# A helical minibinder against UPF0235 protein DCMF_09315

A leucine sits in a short loop of UPF0235 protein DCMF_09315, from Peptococcaceae, beside a patch of strands bearing both nonpolar and charged side chains. This site was the target of a 64-residue helical minibinder.

Target sequence: MIDLVDKGNRIAFKVKVQPRASKSEIAGIIGDAVKLRITSPPVDGAANEAVIRFFADLFRKPAKDIAIISGLLSRNKIVEISGLSLSEAKKAFQIE

Starting binder: SDFKEQVKNYSKKQKKEWLKQVKAQILKDLAAKKEHAELVGNQKMFEDFKADNKEIYESAKRAA

Here is the predicted structure of the unmutated complex.
């Protein structure tokens, strides 16, 4: 079951990243995480940049509102999004 | 991870410094992950984070 942390003006959640995918997409929920496919290779922060850009595009927010607060070297990341409501996050990840 | 490819041309001194930086980043990441796991009350999530970070560090040591 995914854990969404509502910090008021920010929502934080676990993301499991699959790089080198054919397209960028949310691939559902795996255990306690959003599974995210990204097209970038898993090198030198390219994956981190792709994760940030994906969520910025998905929620129509500037990149500065998307942070990887943990897991910079890992496929298991914690992402935090500013200005996102709990309702918006649940809708995007298809959970209720 | 591609640690071996990343450091294949590093000197011994460069590998030693790089490994210190990897360890420091892992510790910072683990502290943030612990805070998140505590906020959600999910002890299994933190144990999974610890295991993942241990694997990352062991992989970095093998590459150095």
């Amino acid at each position: 079951m995914i854990d969404l942390v509502d910090k008021g003006n920010r929502i934080a959640f676990k993301v499991k990243v699959q790089p080198r995918a054919s397209k960028s997409e949310i691939a559902g929920i795996i255990g306690d995480a959003v599974k995210l496919r990204i097209t970038s290779p898993p090198v030198d922060g390219a994956a981190n940049e792709a994760v940030i850009r994906f969520f910025a595009d998905l929620f129509r927010k500037p990149a500065k509102d998307i942070a990887i607060i943990s897991g910079l070297l890992s496929r298991n990341k914690i992402v935090e999004i500013s200005g996102l409501s709990l309702s918006e996050a649940k809708k995007a990840f298809q959970i209720e | 991870s591609d640690f071996k490819e990343q450091v294949k041309n590093y000197s011994k001194k460069q590998k030693k410094e790089w490994l210190k930086q990897v360890k420091a980043q892992i510790l910072k990441d683990l502290a943030a992950k612990k805070e998140h796991a505590e906020l959600v009350g999910n002890q299994k999530m933190f144990e999974d984070f610890k295991a993942d970070n241990k694997e990352i560090y062991e992989s970095a040591k093998r590459a150095a």

In the starting complex, the binder's second and third helices lay across that leucine, Leu73, and the neighbouring strands. Each trial mutated the best binder so far, called the reference. All structures and outcomes were computed, and none was confirmed by experiment.

## 1. Q25Y and H36F

Binder Gln25 rested against the target's Leu73, while binder His36 lay on target Val5, Ala12, Phe13 and Ile78. Against the target, the Q25Y/H36F variant was predicted to perform far better, and it became the reference.

Tyr25 hydrogen-bonded to the target backbone at Gly71 and Leu72 and packed against Leu72 and Leu73. Phe36 kept the histidine's partners and added target Lys14. A nonpolar ring probably suited this largely hydrophobic patch better than an imidazole, although the trial did not separate the two mutations.

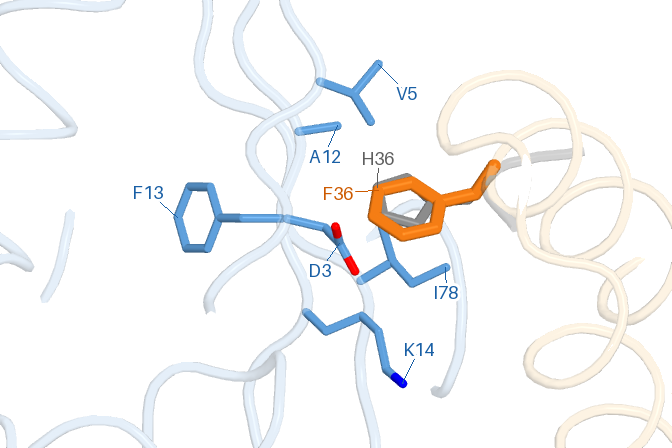
H36F beside target Val5, Ala12, Phe13, Lys14 and Ile78, with the old side chain gray, the new one orange and target residues blue. The close-ups each come from a single predicted structure, whose polar contacts are dashed; the text goes by what most predictions agree on, which may be fewer bonds.

## 2. D2F, F36A and D52N

Binder Asp2 lay near the like-charged target Asp44, Phe36 covered the strand patch, and Asp52 grazed target Asn76. Together, D2F, F36A and D52N were predicted to make a far looser binder, and were dropped.

The variant could not be placed reliably on the target. Stripping the ring from the hydrophobic patch was a plausible cause, but was not tested alone.

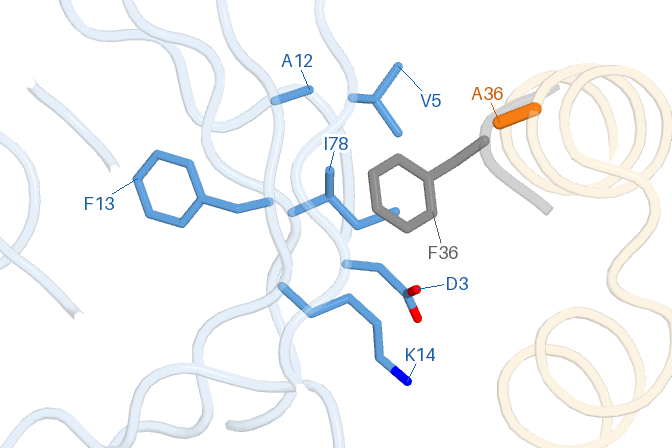
F36A, overlaid on the earlier pose, with target Val5, Ala12, Phe13 and Ile78.

## 3. L39E and D52E

Binder Leu39 leaned on target Val5, and binder Asp52 only just reached target Asn76. For the L39E/D52E variant, computed binding was essentially no different, so the reference stood.

Glu39 still touched Val5, presumably through its methylene groups. The longer Glu52 packed against Asn76 and hydrogen-bonded to it, perhaps gaining little because water competes for such bonds.

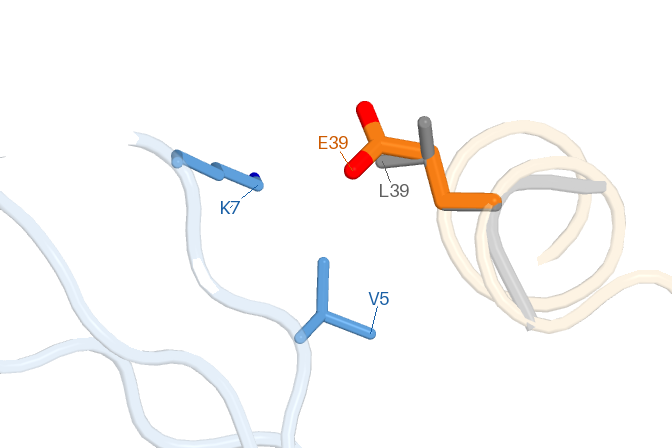
L39E with target Val5 and Lys7.

## 4. A32G, L39V and D52Y

Binder Ala32 brushed target Ile69 and Ser70, Leu39 met target Val5, and Asp52 skirted target Asn76. Adding A32G, L39V and D52Y was expected to make binding much weaker, and none was kept.

No dependable pose emerged to explain the loss. Glycine and valine favor helices less than the residues they replaced, and tyrosine may have been too bulky.

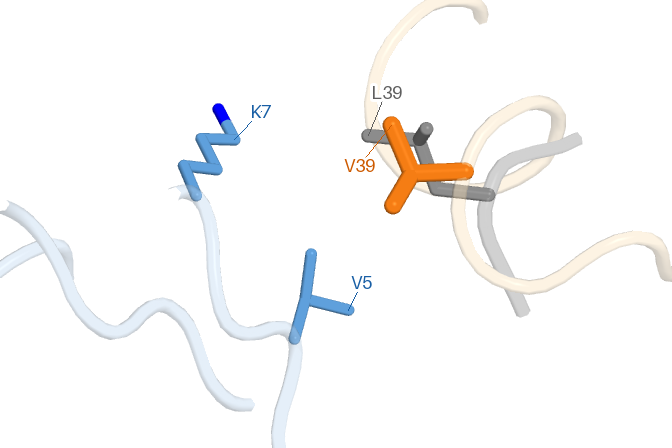
L39V with target Val5 and Lys7.

## 5. D2E, F3N and A32S

Binder Asp2 sat near target Asp44, Phe3 packed against target Leu73, and Ala32 lightly touched target Ile69 and Ser70. With D2E, F3N and A32S in place, the binder was modelled to bind far worse, and the reference was retained.

Glu2 found no lasting partner, and Asn3 only grazed Asp44 and Leu73. Ser32 hydrogen-bonded to the Ile69 backbone and binder Glu35 paired with target Lys7, but binder Tyr25 lost its bond to target Gly71, and binder Met45 left target Lys14. The new polar contacts apparently did not offset the losses.

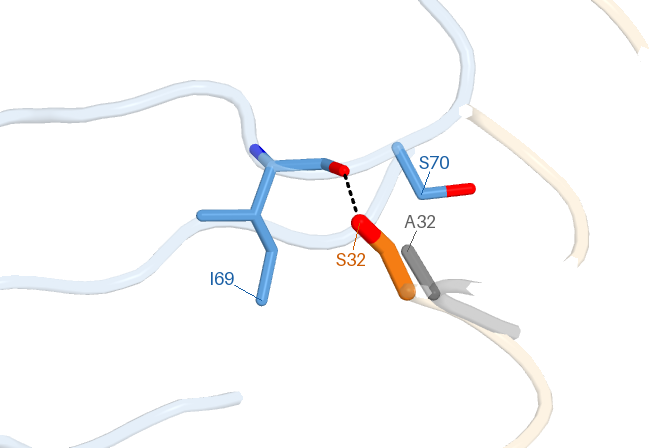
A32S with target Ile69 and Ser70.

## 6. K33S, F36L and D52E

Binder Lys33 lay against target Ser70, Phe36 occupied the strand patch, and Asp52 hovered by target Asn76. Given K33S, F36L and D52E, the binder was predicted to be a far looser partner, and the set was discarded.

Its position on the target was uncertain. Since D52E had been tolerated in trial 3, suspicion fell on the smaller side chains at 33 and 36, which could cover less of the strands.

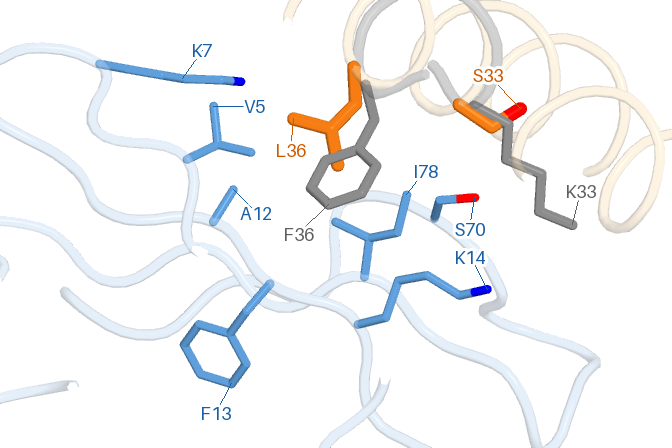
F36L and K33S with target Val5, Ala12, Phe13, Ser70 and Ile78.

## 7. K33F, L39E and D52E

Binder Lys33 touched target Ser70, Leu39 touched target Val5, and Asp52 scarcely met target Asn76. The variant combining K33F, L39E and D52E was predicted to outperform the reference, and replaced it.

Phe33 spanned target Lys14, Ser70 and Ile78. Glu39 stayed on Val5, and Glu52 hydrogen-bonded to target Ser74 and Asn76. Binder Asp29 regained backbone bonds to target Ser70 and Leu72, while Tyr25 lost its bonds to the loop.

Because L39E and D52E together had been neutral, the gain pointed to K33F. Its ring probably covered Ile78 and the aliphatic stem of Lys14, while removing a positive charge from that lysine's vicinity.

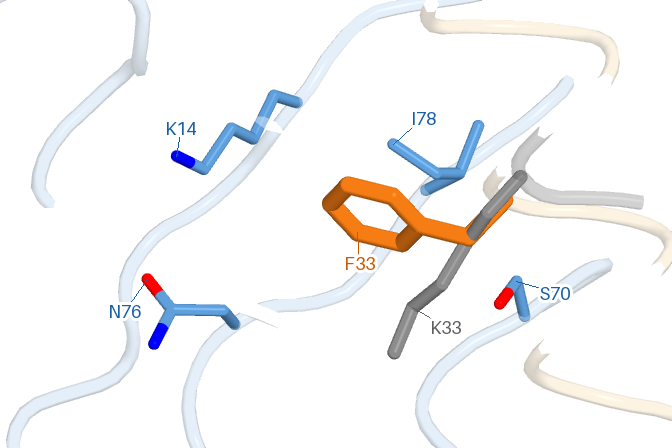
K33F with target Lys14, Ser70, Asn76 and Ile78.

## 8. A32D, V40A and E52L

Binder Ala32 bordered target Ile69 and Ser70, Val40 rested on target Asp3, and Glu52 bonded to target Ser74 and Asn76. A32D, V40A and E52L were predicted to loosen binding greatly, and were not carried forward.

Asp32 and Ala40 kept their predecessors' contacts, whereas Leu52 packed on Asn76 without hydrogen bonds. That loss, or aspartate's poor fit in a helix, may have outweighed a new salt bridge between binder Glu39 and target Lys7.

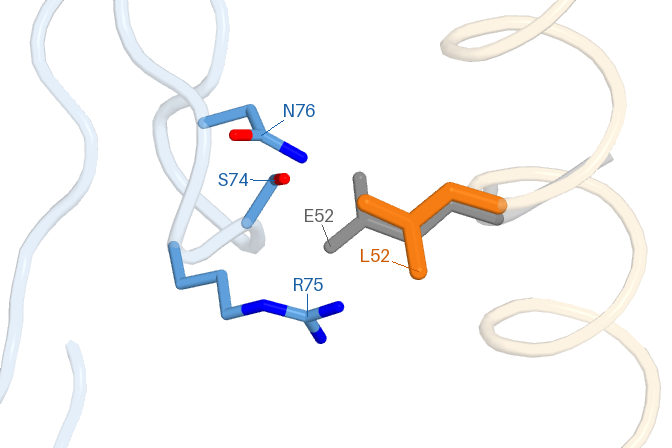
E52L with target Ser74, Arg75 and Asn76.

## 9. D29Q, F36W and I56V

Binder Asp29 hydrogen-bonded to the target's Ser70–Leu72 stretch, Phe36 sat on the strands, and Ile56 packed against target Leu73 and Ser74. For the D29Q/F36W/I56V variant, modelled binding was far worse, leaving the reference unchanged.

No trustworthy complex resulted. Glutamine may have overshot the loop backbone, tryptophan crowded the patch, or valine fallen short of Leu73; the trial could not distinguish these.

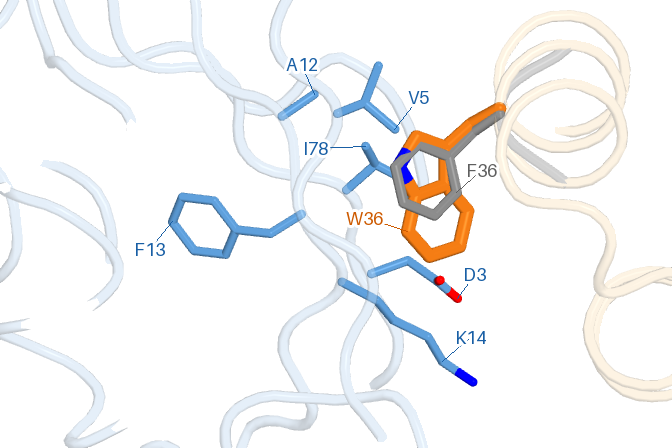
F36W, overlaid on the earlier pose, with target Val5, Ala12, Phe13 and Ile78.

## 10. S1M and M45R

Binder Ser1 hydrogen-bonded to target Asp44, and binder Met45 lay against target Lys14 and Asp32. Adding S1M and M45R was expected to weaken binding sharply, and both were dropped.

Met1 packed on target Leu73 instead of bonding to Asp44. Arg45 formed a salt bridge with Asp32 but brought its charge close to Lys14. Neutral methionine may have been the better match for these oppositely charged neighbours, although the lost serine bond could also have mattered.

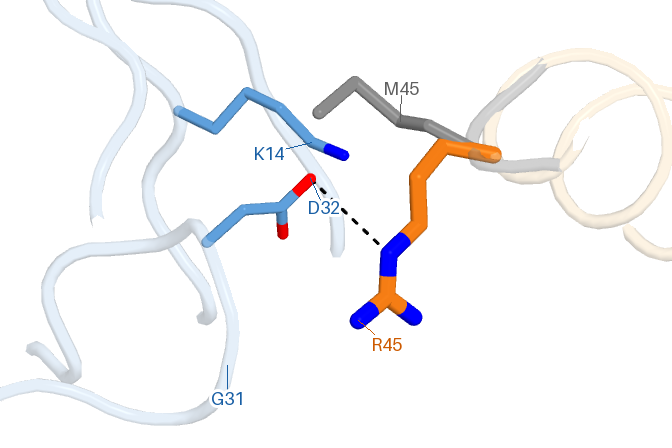
M45R with target Lys14, Gly31 and Asp32.

## 11. Y25Q and A32K

Binder Tyr25 no longer held any steady contact, and Ala32 remained at the edge of target Ile69 and Ser70. With Y25Q and A32K in place, the binder was predicted to bind better, and it became the reference.

The restored Gln25 packed against target Leu72 and Leu73, while Lys32 touched little, like the alanine. Renewed contact with the loop was a plausible explanation, though neither mutation was isolated. A residue introduced in one successful trial had thus proved replaceable once the rest of the interface changed.

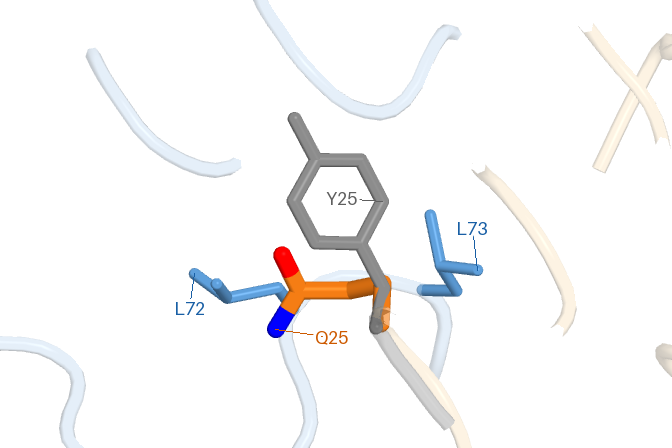
Y25Q with target Leu72 and Leu73.

## 12. Y57F and S59A

Binder Tyr57 and Ser59, in the third helix, had no consistent partners on the target. With Y57F and S59A, the binder was computed to be an essentially unchanged partner, and the reference stayed.

Neither replacement engaged the target, which probably explained why removing these hydroxyl groups mattered so little.

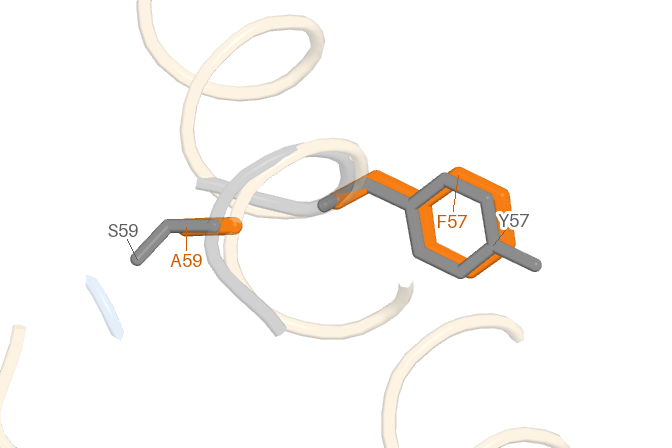
Y57F and S59A, with no target residue near enough to be drawn.

## 13. K15R and V22I

Binder Lys15 lay away from the interface, and binder Val22 grazed target Leu73. The K15R/V22I variant was predicted to perform on par with the reference, and was not adopted.

Arg15 also stayed clear of the target, while Ile22 packed against Leu73. With binder Gln25, Ile26 and Ile56 already around that leucine, another contact may have added little.

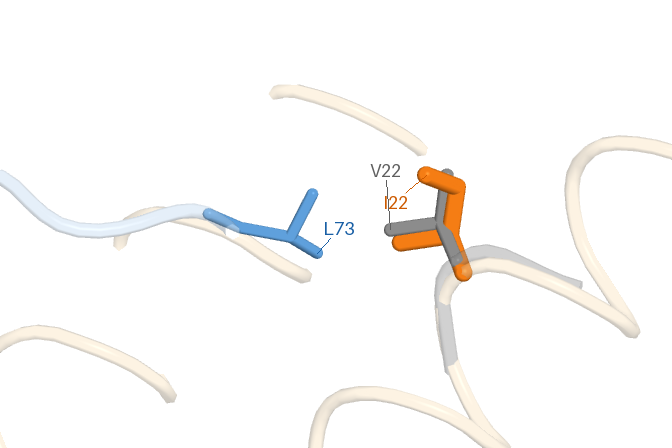
V22I with target Leu73.

## 14. K32I and E39S

Binder Lys32 skimmed target Ile69 and Ser70, while Glu39 touched target Val5 and formed a salt bridge with target Lys7. K32I and E39S were predicted to make the binder neither tighter nor looser, and were left out.

Ile32 packed more fully on Ile69 and Ser70, but Ser39 lost the salt bridge and hardly reached Val5. Either the effects cancelled or both were small.

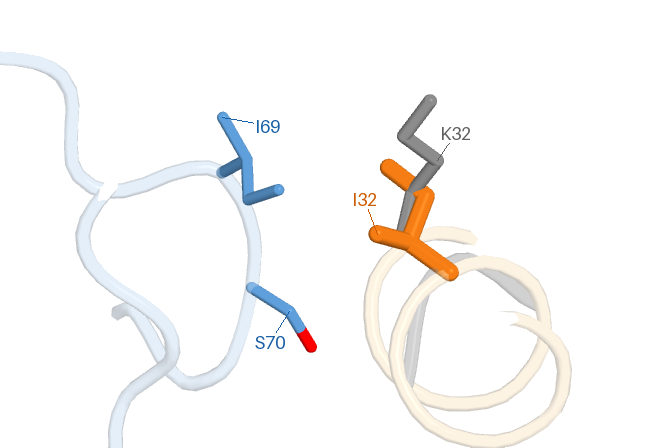
K32I with target Ile69 and Ser70.

## 15. F3Y and V40A

Binder Phe3 brushed target Asp44, and binder Val40 leaned on target Asp3. For the F3Y/V40A variant, modelled binding was about the same, so the reference remained.

Tyr3 made only glancing contact with target Asp44 and Leu73, and Ala40 still reached Asp3. Binder Asn42 gained hydrogen bonds to target Asp3 and Asp32, while binder Ile26 left Leu73. This tolerance suggested that V40A had not been the main problem in trial 8.

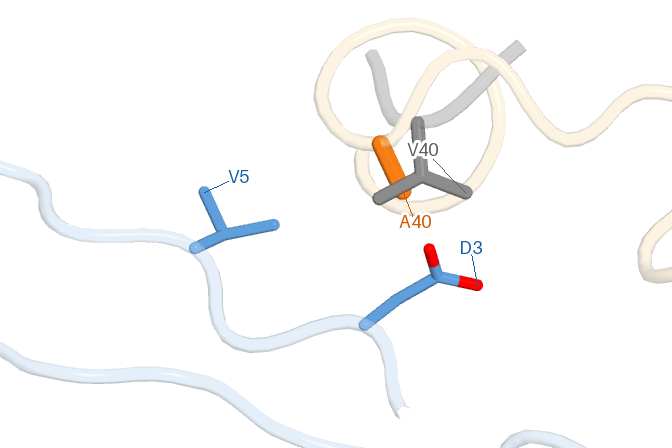
V40A with target Asp3 and Val5.

## 16. Q21A and F33L

Binder Gln21 had no stable target contact, whereas Phe33 bridged target Lys14, Ser70 and Ile78. Adding Q21A and F33L was expected to make binding far weaker, and neither was retained.

Ala21 remained out of contact, and Leu33 held only Ile78. The narrower coverage at 33 was the likelier cause, suggesting that hydrophobicity alone could not replace the broad ring.

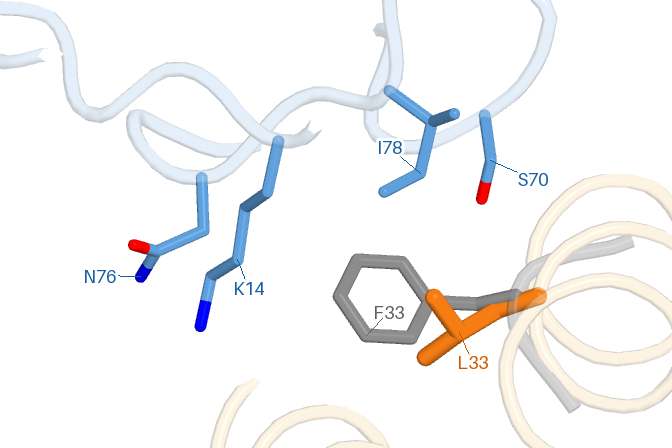
F33L with target Lys14, Ser70, Asn76 and Ile78.

## 17. F33A and V40L

Binder Phe33 lay across target Lys14, Ser70 and Ile78, and Val40 met target Asp3. With F33A and V40L in place, the binder was predicted to bind worse, and the reference held.

Ala33 scarcely touched Ser70 and Ile78, again implicating the missing ring. Leu40 extended to target Val5, and binder Phe36 and Phe49 picked up Lys14. These additions may explain why the loss was milder than in trial 16, despite the smaller side chain at 33.

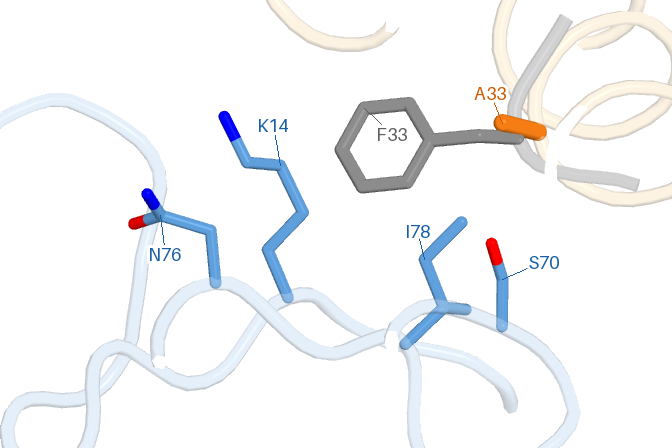
F33A with target Lys14, Ser70, Asn76 and Ile78.

## 18. F36Y, V40N and I56F

Binder Phe36 covered target Val5, Ala12, Phe13 and Ile78, Val40 touched target Asp3, and Ile56 flanked target Leu73 and Ser74. Carrying F36Y, V40N and I56F, the binder was predicted to be a far looser partner, and was set aside.

The complex was too uncertain to reveal new contacts. A hydroxyl in the nonpolar patch, a weaker helix former at 40 or extra bulk at 56 could each have contributed.

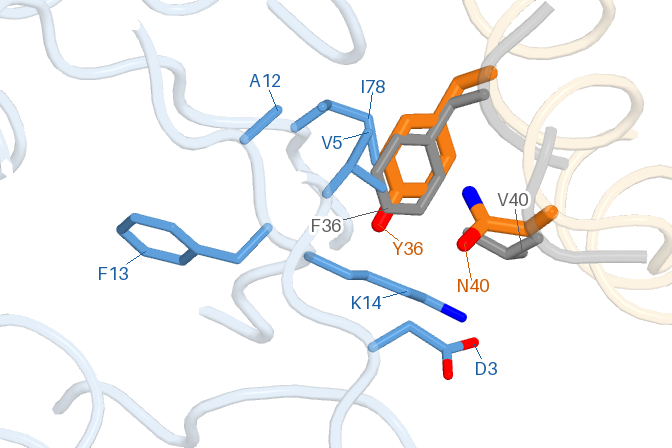
F36Y and V40N with target Asp3, Val5, Ala12, Phe13 and Ile78.

## What the target wants from a binder

The best design came from trial 11 and carried A32K, K33F, H36F, L39E and D52E. It had a confidently modelled interface and was predicted to bind far better than the starting binder.

Final binder: SDFKEQVKNYSKKQKKEWLKQVKAQILKDLAKFKEFAEEVGNQKMFEDFKAENKEIYESAKRAA

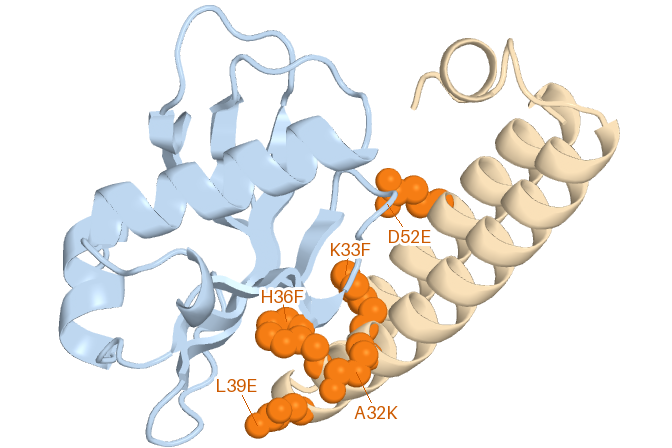
The whole final complex, with the target pale blue, the binder pale orange and side chains that differ from the start as orange spheres.

The predictions favored phenylalanines at binder positions 33 and 36, a helical turn apart, covering the target's strands around Ile78. The evidence was most direct at 33. Every variant that replaced Phe36, whether with alanine, leucine, tryptophan or tyrosine, lost a reliable pose, although each carried other mutations.

At the target's loop, the favored arrangement had binder Asp29 bonding to the backbone, Gln25, Ile26 and Ile56 surrounding Leu73, and a polar Glu52 reaching Ser74 and Asn76. It also kept neutral Met45 beside target Lys14 and Asp32, and Ser1 at target Asp44. These preferences were less certain, since none was tested singly.

Binder positions 39 and 40 tolerated some variation, and 32 accepted lysine or isoleucine, though variants with glycine, serine or aspartate there fared badly. The predictions argued against shrinking or replacing either central ring, placing positive charge near target Lys14, and giving up established packing for an extra hydrogen bond or salt bridge.